Interviewer: The target is a bacterial gamma-glutamylcyclotransferase: MKHPKVWTFFYGSYINLNVLHQVDLVPEHYEVARLNGFDIQIRPLANLVRSDQHCVYGIVATATHDELKRLYAHAEHVLGGVYLPEAVLTVTPDRAIRPALCYISPSMNTKPAANDYIDRIVGPARKFGFPTWYIDRLERFRP

The starting antibody, with heavy (HC) and light (LC) chains each numbered sequentially, is: VH: EVQLVQSGPELKKPGASVKVSCKASGYTFTDYTMNWVRQAPGQGLEWMGWIEADTGEPTYADDFKGRFVFSLDTSVSTAYLQISSLKAEDTAVYYCERLGHSSNWGQGTLVTVSS VL: DIQVTQSPSSLSASVGDRVTITCITSTDIGKSLNWYQQKPGKVPKLLISGANKLQPGVPSRFSGSGSGTDFTLTISSLQPEDVATYYCLQLGLEGSTFGQGTKVEIK

Computed backbone of the complex, before any changes:
């Protein structure tokens, strides 16, 4: 029996497909996407806050509910972050609106991000061709 | 049936302006992005940019920032490409394309710029 | 701007041959790549969207594959009506880029 798949917007270290493989999540489909009306924060982990003047770049990828459960259980256990799903509307390269789940932490104690954590976001962001100004913004989160 | 019907060929002198029209039918005009694509004689396809039909927001490829202006008249489901200060190298066929999950092309408009 | 390199620039093959055309992008674009066909004297036509989604009415001998940076259009058994120039189009959030084109001819 086929398990249903949902589109999920990743904006932190999970834009690195190799990191997704750690919990046996291999997306059948993925593409770059932009989420308007949010701003990225990385203190100490990637998170989103609402902002009318900003946008967030990431990837949308297909995943089952079981895969997402494993992934965000991994995030809690290994990274210490508790993330909960919200529904968002992303823009994809074909200029379509793609509804997706987006996992956002409702509370996070503010701390500096680790340099290697920032590297794990910036590296894939360059590979996906995110705008230079956005990559510069990510870099400003380095301690 | 989706159709994009473009205005007829233009013969212009350097320094003049031209406005190419692309009238759409068979779909909800404001639901789709309109691409503009150039093809110089004997050359490949060149993406010029697009215009969002719902907002009128244009995006231009780097080589087309300046003399090239996209616009719309949603009351008649028509997209426009205006080229000012025409140069000989602007001689090309200009296509409109409806961008989406499918693709429909106008028939092309030949613009010839010669002295 | 994302760079797209399409190869070969031209090829000549016999009816029935398998033909492959490649596009390589400078960044990982997932499957955000389209393939177009332009027959001589005609307007371009979308063959494949999303790297591998065959458009309605396109013969099944056409297929697309690839994800990330490397993409291939395949014609499994070339037919006389397939004489055309083929283009890939990389779709991006900030704009798009055509490959240089591949002219396909019959020997």
């Amino acid at each position: 029996m086929k398990h249903p798949k949902v589109w999920t917007f990743f904006y932190g270290s999970y834009i690195n497909l190799n990191v997704l493989h750690q919990v046996d999540l291999v997306p059948e489909h993925y593409e770059v996407a932009r989420l308007n009306g949010f701003d990225i924060q990385i203190r100490p982990l990637a998170n989103l806050v609402r902002s009318d003047q900003h946008c967030v770049y990431g990837i949308v990828a297909t995943a089952t509910h079981d895969e997402l459960k494993r992934l965000y259980a991994h995030a809690e256990h290994v990274l210490g972050g508790v993330y909960l799903p919200e529904a968002v509307l992303t823009v994809t390269p074909d200029r379509a609106i793609r509804p997706a789940l987006c996992y956002i932490s409702p509370s996070m104690n503010t701390k500096p991000a680790a340099n290697d954590y920032i590297d794990r976001i910036v590296g894939p962001a360059r590979k996906f061709g995110f705008p230079t100004w956005y990559i510069d913004r990510l870099e400003r989160f380095r301690p | 049936e989706v159709q994009l019907v473009q205005s007829g060929p233009e013969l212009k002198k350097p320094g003049a302006s031209v406005k190419v029209s692309c009238k759409a039918s068979g779909y909800t005009f404001t639901d789709y992005t309109m691409n503009w694509v150039r093809q110089a004689p004997g050359q490949g396809l060149e993406w010029m940019g697009w215009i969002e039909a719902d907002t009128g927001e244009p995006t231009y490829a780097d080589d087309f920032k300046g003399r090239f202006v996209f616009s719309l008249d949603t009351s008649v489901s028509t997209a426009y490409l205006q080229i000012s200060s025409l140069k000989a190298e602007d001689t090309a066929v200009y296509y409109c394309e409806r961008l989406g999950h499918s693709s429909n092309w106008g028939q092309g408009t030949l613009v010839t710029v010669s002295s | 701007d994302i760079q797209v390199t399409q190869s070969p620039s031209s090829l000549s093959a016999s009816v029935g041959d398998r033909v492959t055309i490649t596009c390589i992008t400078s960044t990982d674009i997932g499957k955000s790549l389209n393939w177009y066909q332009q027959k001589p004297g005609k307007v371009p036509k979308l063959l494949i969207s999303g790297a591998n989604k065959l458009q309605p009415g396109v013969p099944s001998r056409f297929s697309g594959s690839g994800s990330g940076t490397d993409f291939t259009l395949t014609i499994s058994s070339l037919q006389p009506e397939d004489v055309a120039t083929y283009y890939c189009l990389q779709l991006g959030l900030e704009g798009s880029t055509f490959g240089q084109g591949t002219k396909v001819e019959i020997k």

Designer: Nothing here is measured; all structures and effects on binding are a model's predictions.

Interviewer: What do isoleucine in place of LC Leu91 and valine in place of LC Leu93 do?

Designer: LC Leu91 rests on target Pro93 and Asp94. LC Leu93 lies against target Val32, Ala33, Tyr57, Thr92 and Pro93, with a backbone hydrogen bond to Arg95. The design is far inferior by the score, and no reliable complex emerges. Shorter valine may underfill its site, though either mutation could be responsible.

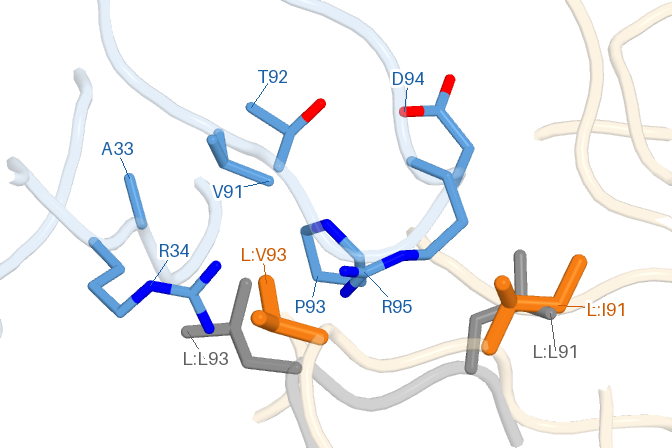
LC Leu91 to isoleucine and Leu93 to valine, overlaid on the earlier pose near target Pro93 and Arg95, with old side chains gray, new ones orange and target residues blue. The close-ups each come from a single predicted structure, whose polar contacts are dashed; the discussion ignores those that don't recur across predictions.

Interviewer: How about leucine in place of HC Thr33, phenylalanine in place of LC Leu91 and arginine in place of LC Leu93?

Designer: HC Thr33 touches target Arg95, and the leucines flank target Pro93. This is predicted to be strongly deleterious, with placement uncertain. Arginine may suffer near target Arg34 and Arg95.

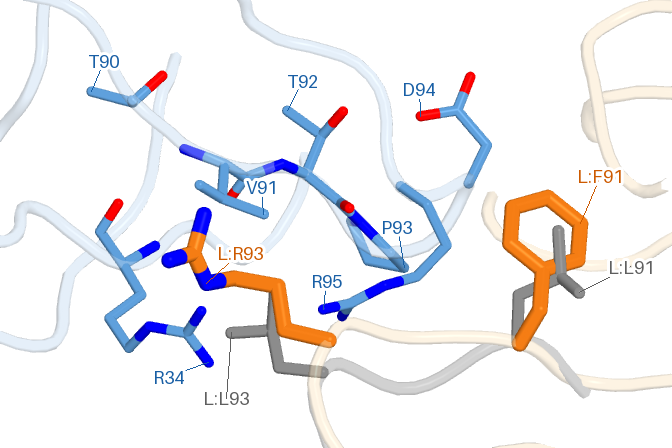
LC Leu91 to phenylalanine and Leu93 to arginine, overlaid on the earlier pose near target Arg34 and Arg95.

Interviewer: And asparagine in place of LC Thr27, serine in place of LC Asp28 and arginine in place of LC Leu91?

Designer: LC Thr27 contacts target Phe128 and Gly129, while LC Asp28 hydrogen-bonds to target Tyr30 and, backbone to backbone, Lys127. The design is far inferior by the score, without a dependable pose. Losing the carboxylate or the leucine's packing could explain it.

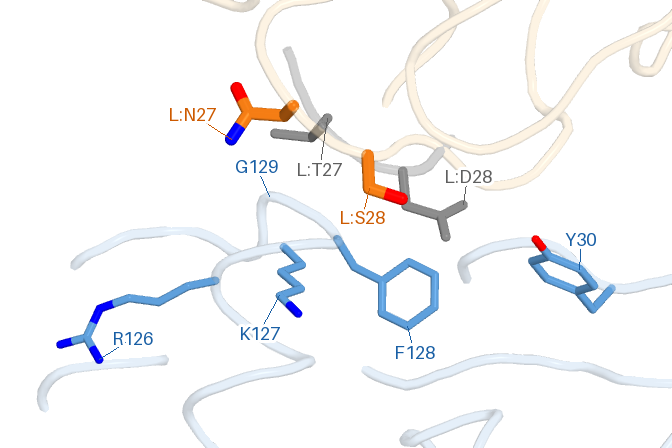
LC Thr27 to asparagine and Asp28 to serine, near target Tyr30 and Phe128.

Interviewer: What about proline in place of HC Thr33 and asparagine in place of LC Ser96?

Designer: The threonine leans on target Arg95; the serine has no lasting target contact. The pair is predicted to be beneficial and becomes the running best. Proline still touches Arg95 and asparagine stays clear of the target, so contacts don't explain the gain.

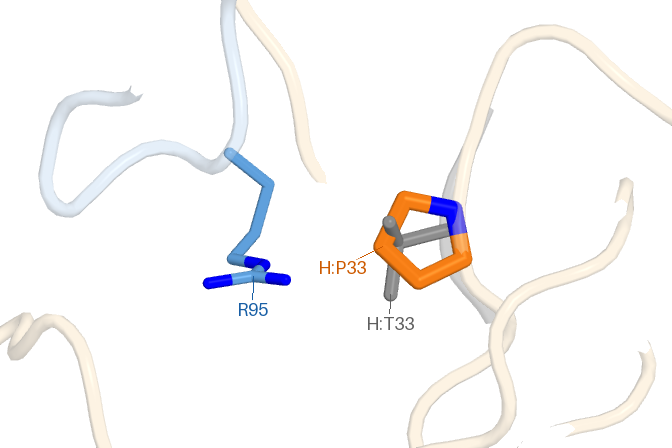
HC Thr33 to proline, beside target Arg95.

Interviewer: Suppose we add phenylalanine in place of LC Leu91 and lysine in place of LC Glu94?

Designer: The leucine touches target Pro93. The glutamate forms a salt bridge with target Arg34, hydrogen-bonds to Tyr57 and contacts Pro131. By the score, this is far inferior. Phenylalanine keeps the packing, but lysine trades the Arg34 and Tyr57 bonds for one to the Gly129 backbone, and LC Leu93 loses its bond to target Arg95. Charge reversal is the likelier cause.

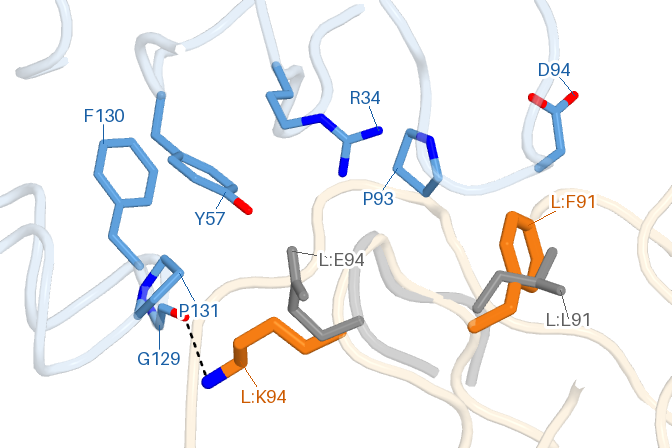
LC Leu91 to phenylalanine and Glu94 to lysine, near target Arg34, Tyr57 and Pro93.

Interviewer: Phenylalanine in place of LC Gly30, with glycine in place of LC Leu93?

Designer: LC Gly30 grazes target Tyr30, and the leucine fills the site between target Tyr57 and Pro93. The combination is predicted to be severely deleterious and cannot be placed confidently. Glycine would leave that site empty, and phenylalanine may crowd Tyr30.

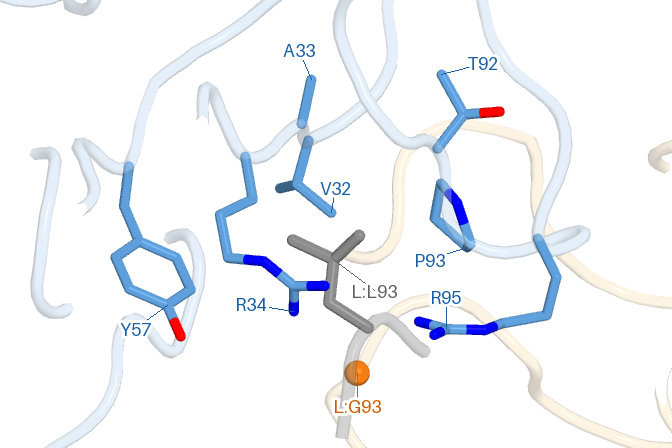
LC Leu93 to glycine, overlaid on the earlier pose near target Tyr57 and Pro93.

Interviewer: What of threonine in place of HC Pro33 and asparagine in place of LC Thr27?

Designer: The proline sits against target Arg95, and LC Thr27 against target Phe128 and Gly129. This design is superior by the score and takes over as the running best. The restored HC Thr33 only brushes Arg95. LC Asn27 keeps the packing and adds hydrogen bonds to the backbone of target Arg126 and Lys127, probably because its amide reaches carbonyls at the helix end.

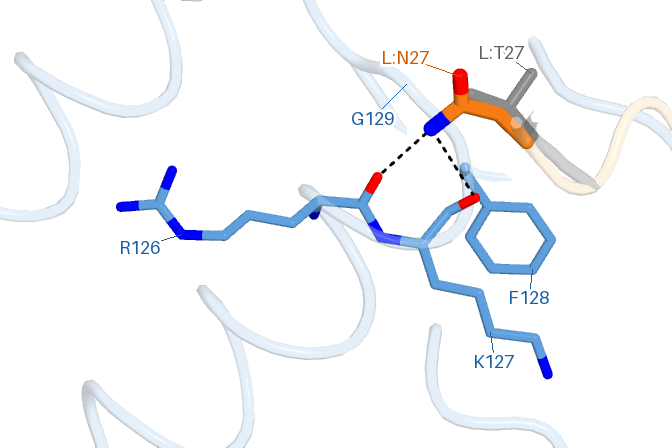
LC Thr27 to asparagine, beside target Arg126 through Gly129.

Interviewer: Then aspartate in place of LC Asn27 and proline in place of LC Leu93?

Designer: The asparagine makes those backbone bonds, and the leucine's backbone now bonds to target Arg34 as well as Arg95. The mutations are predicted to be strongly deleterious, leaving no trustworthy pose. Aspartate's side chain and proline's backbone both lack a hydrogen to donate, a plausible reason.

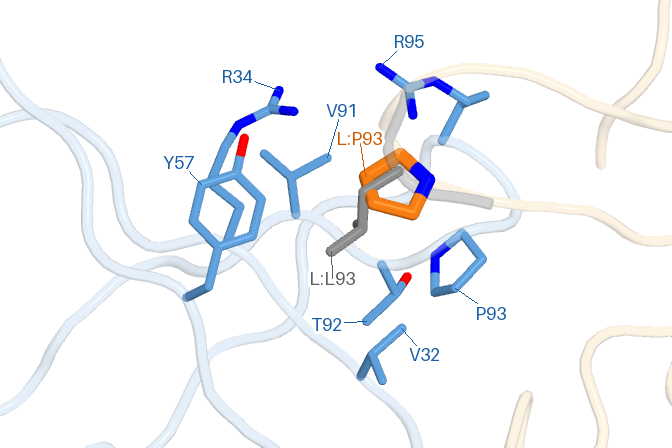
LC Leu93 to proline, overlaid on the earlier pose near target Arg34 and Arg95.

Interviewer: How do aspartate in place of HC Glu52, threonine in place of LC Asn27 and glycine in place of LC Ala51 fare?

Designer: HC Glu52 forms a salt bridge with target Arg95, LC Asn27 bonds to the target's helix end, and LC Ala51 has no stable contact. The design is far inferior by the score. Aspartate loses the bridge, presumably being too short. Threonine keeps only the packing, and LC Leu93 loses its bond to target Arg34.

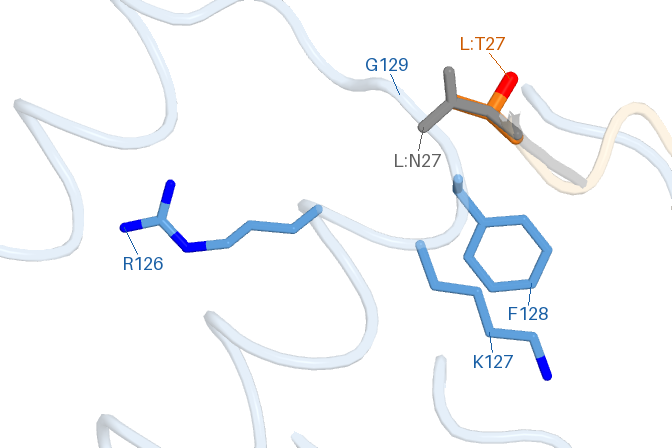
LC Asn27 to threonine, beside target Arg126 through Gly129.

Interviewer: Consider glycine in place of LC Lys31, arginine in place of LC Gly92 and isoleucine in place of LC Leu93.

Designer: The lysine just brushes target Tyr30, LC Gly92 grazes target Pro93 and Arg95, and the leucine occupies the site by target Tyr57. Together they are predicted to be beneficial, giving a new running best. LC Gly31 makes a backbone-to-backbone hydrogen bond with target Tyr30, and LC Arg92 reaches the backbone of target Gly129. LC Ile93 gives up target Val32, Ala33 and the Arg34 bond, but gains Val91 and keeps the Arg95 bond. LC Ser32 also regains a hydrogen bond to target Glu31. The added bonds probably help, though no mutation can be credited alone.

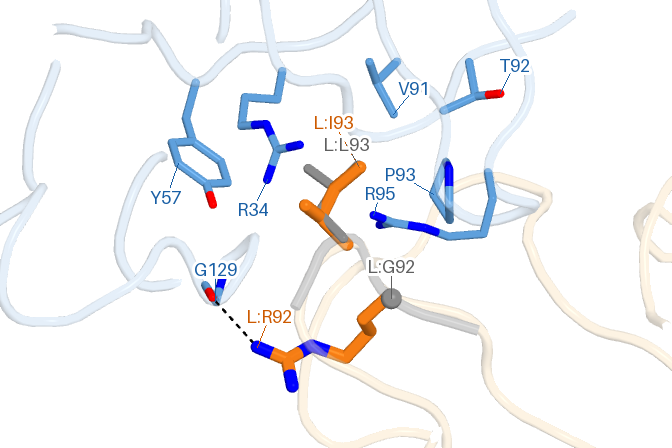
LC Gly92 to arginine and Leu93 to isoleucine, near target Tyr57, Val91 and Gly129.

Interviewer: And alanine in place of LC Arg92, with threonine in place of LC Ile93?

Designer: The arginine bonds to target Gly129; the isoleucine nestles among target Arg34, Tyr57 and Val91 through Pro93. By the score the design is far inferior, and its position is unresolved. Alanine cannot make that side-chain bond, and threonine may be too small and polar.

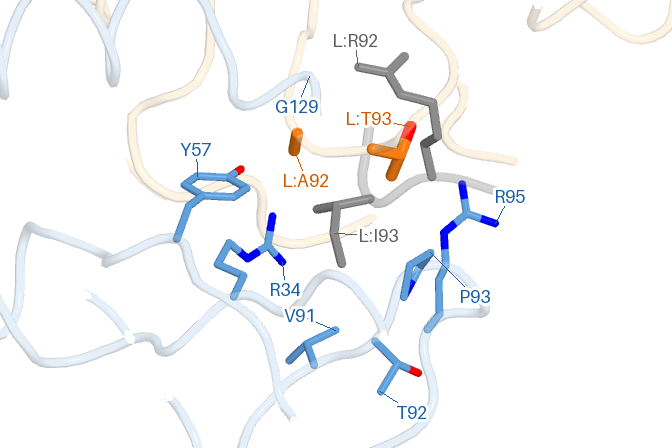
LC Arg92 to alanine and Ile93 to threonine, near target Tyr57 and Gly129.

Interviewer: What about histidine in place of HC Leu99, glycine in place of LC Ser32 and glutamine in place of LC Leu91?

Designer: HC Leu99 grazes target Asp94, LC Ser32 bonds to target Glu31, and both LC residues touch target Pro93. This is predicted to be deleterious. The antibody shifts: histidine bonds to the backbone of target Gly129 and Phe130, glutamine bonds to Thr132, and glycine skims Trp133. These contacts apparently do not replace the hold around Pro93.

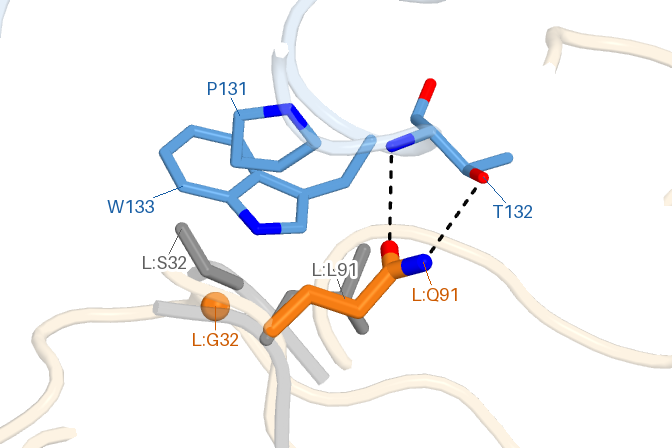
LC Ser32 to glycine and Leu91 to glutamine, with the old binder overlaid on the new pose near target Pro131 through Trp133.

Interviewer: Methionine in place of LC Leu91 and leucine in place of LC Arg92?

Designer: LC Leu91 rests on target Pro93 and Asp94, and the arginine bonds to target Gly129. The result is far inferior by the score. Methionine preserves the packing and nearby residues gain a little, but LC Leu92 merely grazes target Pro93 and Phe128. The lost hydrogen bond is the likelier cause.

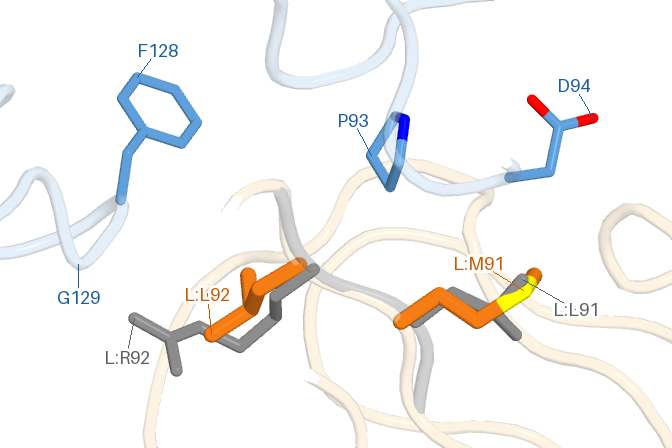
LC Leu91 to methionine and Arg92 to leucine, near target Pro93 and Gly129.

Interviewer: And arginine in place of LC Leu91, with tyrosine in place of LC Ile93?

Designer: Both original residues press on target Pro93. The pair is predicted to be strongly deleterious, with no credible arrangement. Tyrosine may be too bulky, and arginine may suit the nonpolar proline ring poorly.

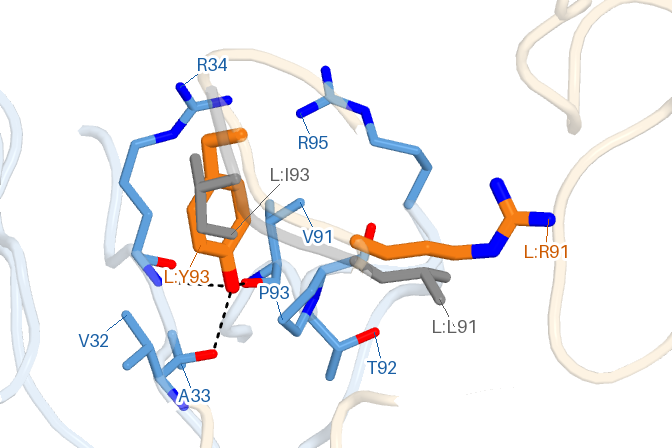
LC Leu91 to arginine and Ile93 to tyrosine, overlaid on the earlier pose near target Pro93 and Arg95.

Interviewer: Which design is best overall?

Designer: The one carrying LC Asn27, Gly31, Arg92, Ile93 and Asn96. It is far superior to the start by the score, with a confidently predicted interface: VH: EVQLVQSGPELKKPGASVKVSCKASGYTFTDYTMNWVRQAPGQGLEWMGWIEADTGEPTYADDFKGRFVFSLDTSVSTAYLQISSLKAEDTAVYYCERLGHSSNWGQGTLVTVSS VL: DIQVTQSPSSLSASVGDRVTITCITSNDIGGSLNWYQQKPGKVPKLLISGANKLQPGVPSRFSGSGSGTDFTLTISSLQPEDVATYYCLQLRIEGNTFGQGTKVEIK

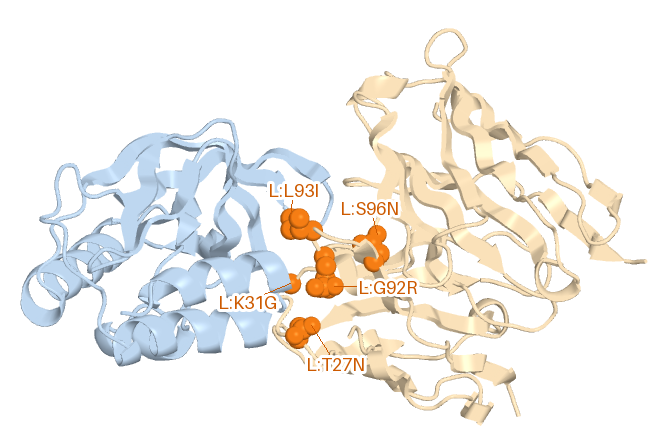
The final complex, with target pale blue, binder pale orange and side chains that differ from the start as orange spheres.

Interviewer: What does this target want from a binder?

Designer: The predictions favor leucine at LC 91 and isoleucine or leucine at LC 93, on either side of target Pro93. They favor side-chain hydrogen-bond donors, LC Asn27 and Arg92, for the target backbone around Arg126 to Gly129, and LC Gly31 and Ser32 along the strand at target Tyr30 and Glu31.

They also favor keeping acidic residues: LC Asp28 by target Tyr30 and Lys127, LC Glu94 by target Tyr57, and HC Glu52 at target Arg95, which HC Thr33 and Trp50 also contact.

They argue against small, polar or bulky residues or proline at LC 93, replacing LC Leu91 or Arg92, shortening HC Glu52 and reversing the charge at LC 94. Every design combines mutations, so each individual preference remains an inference.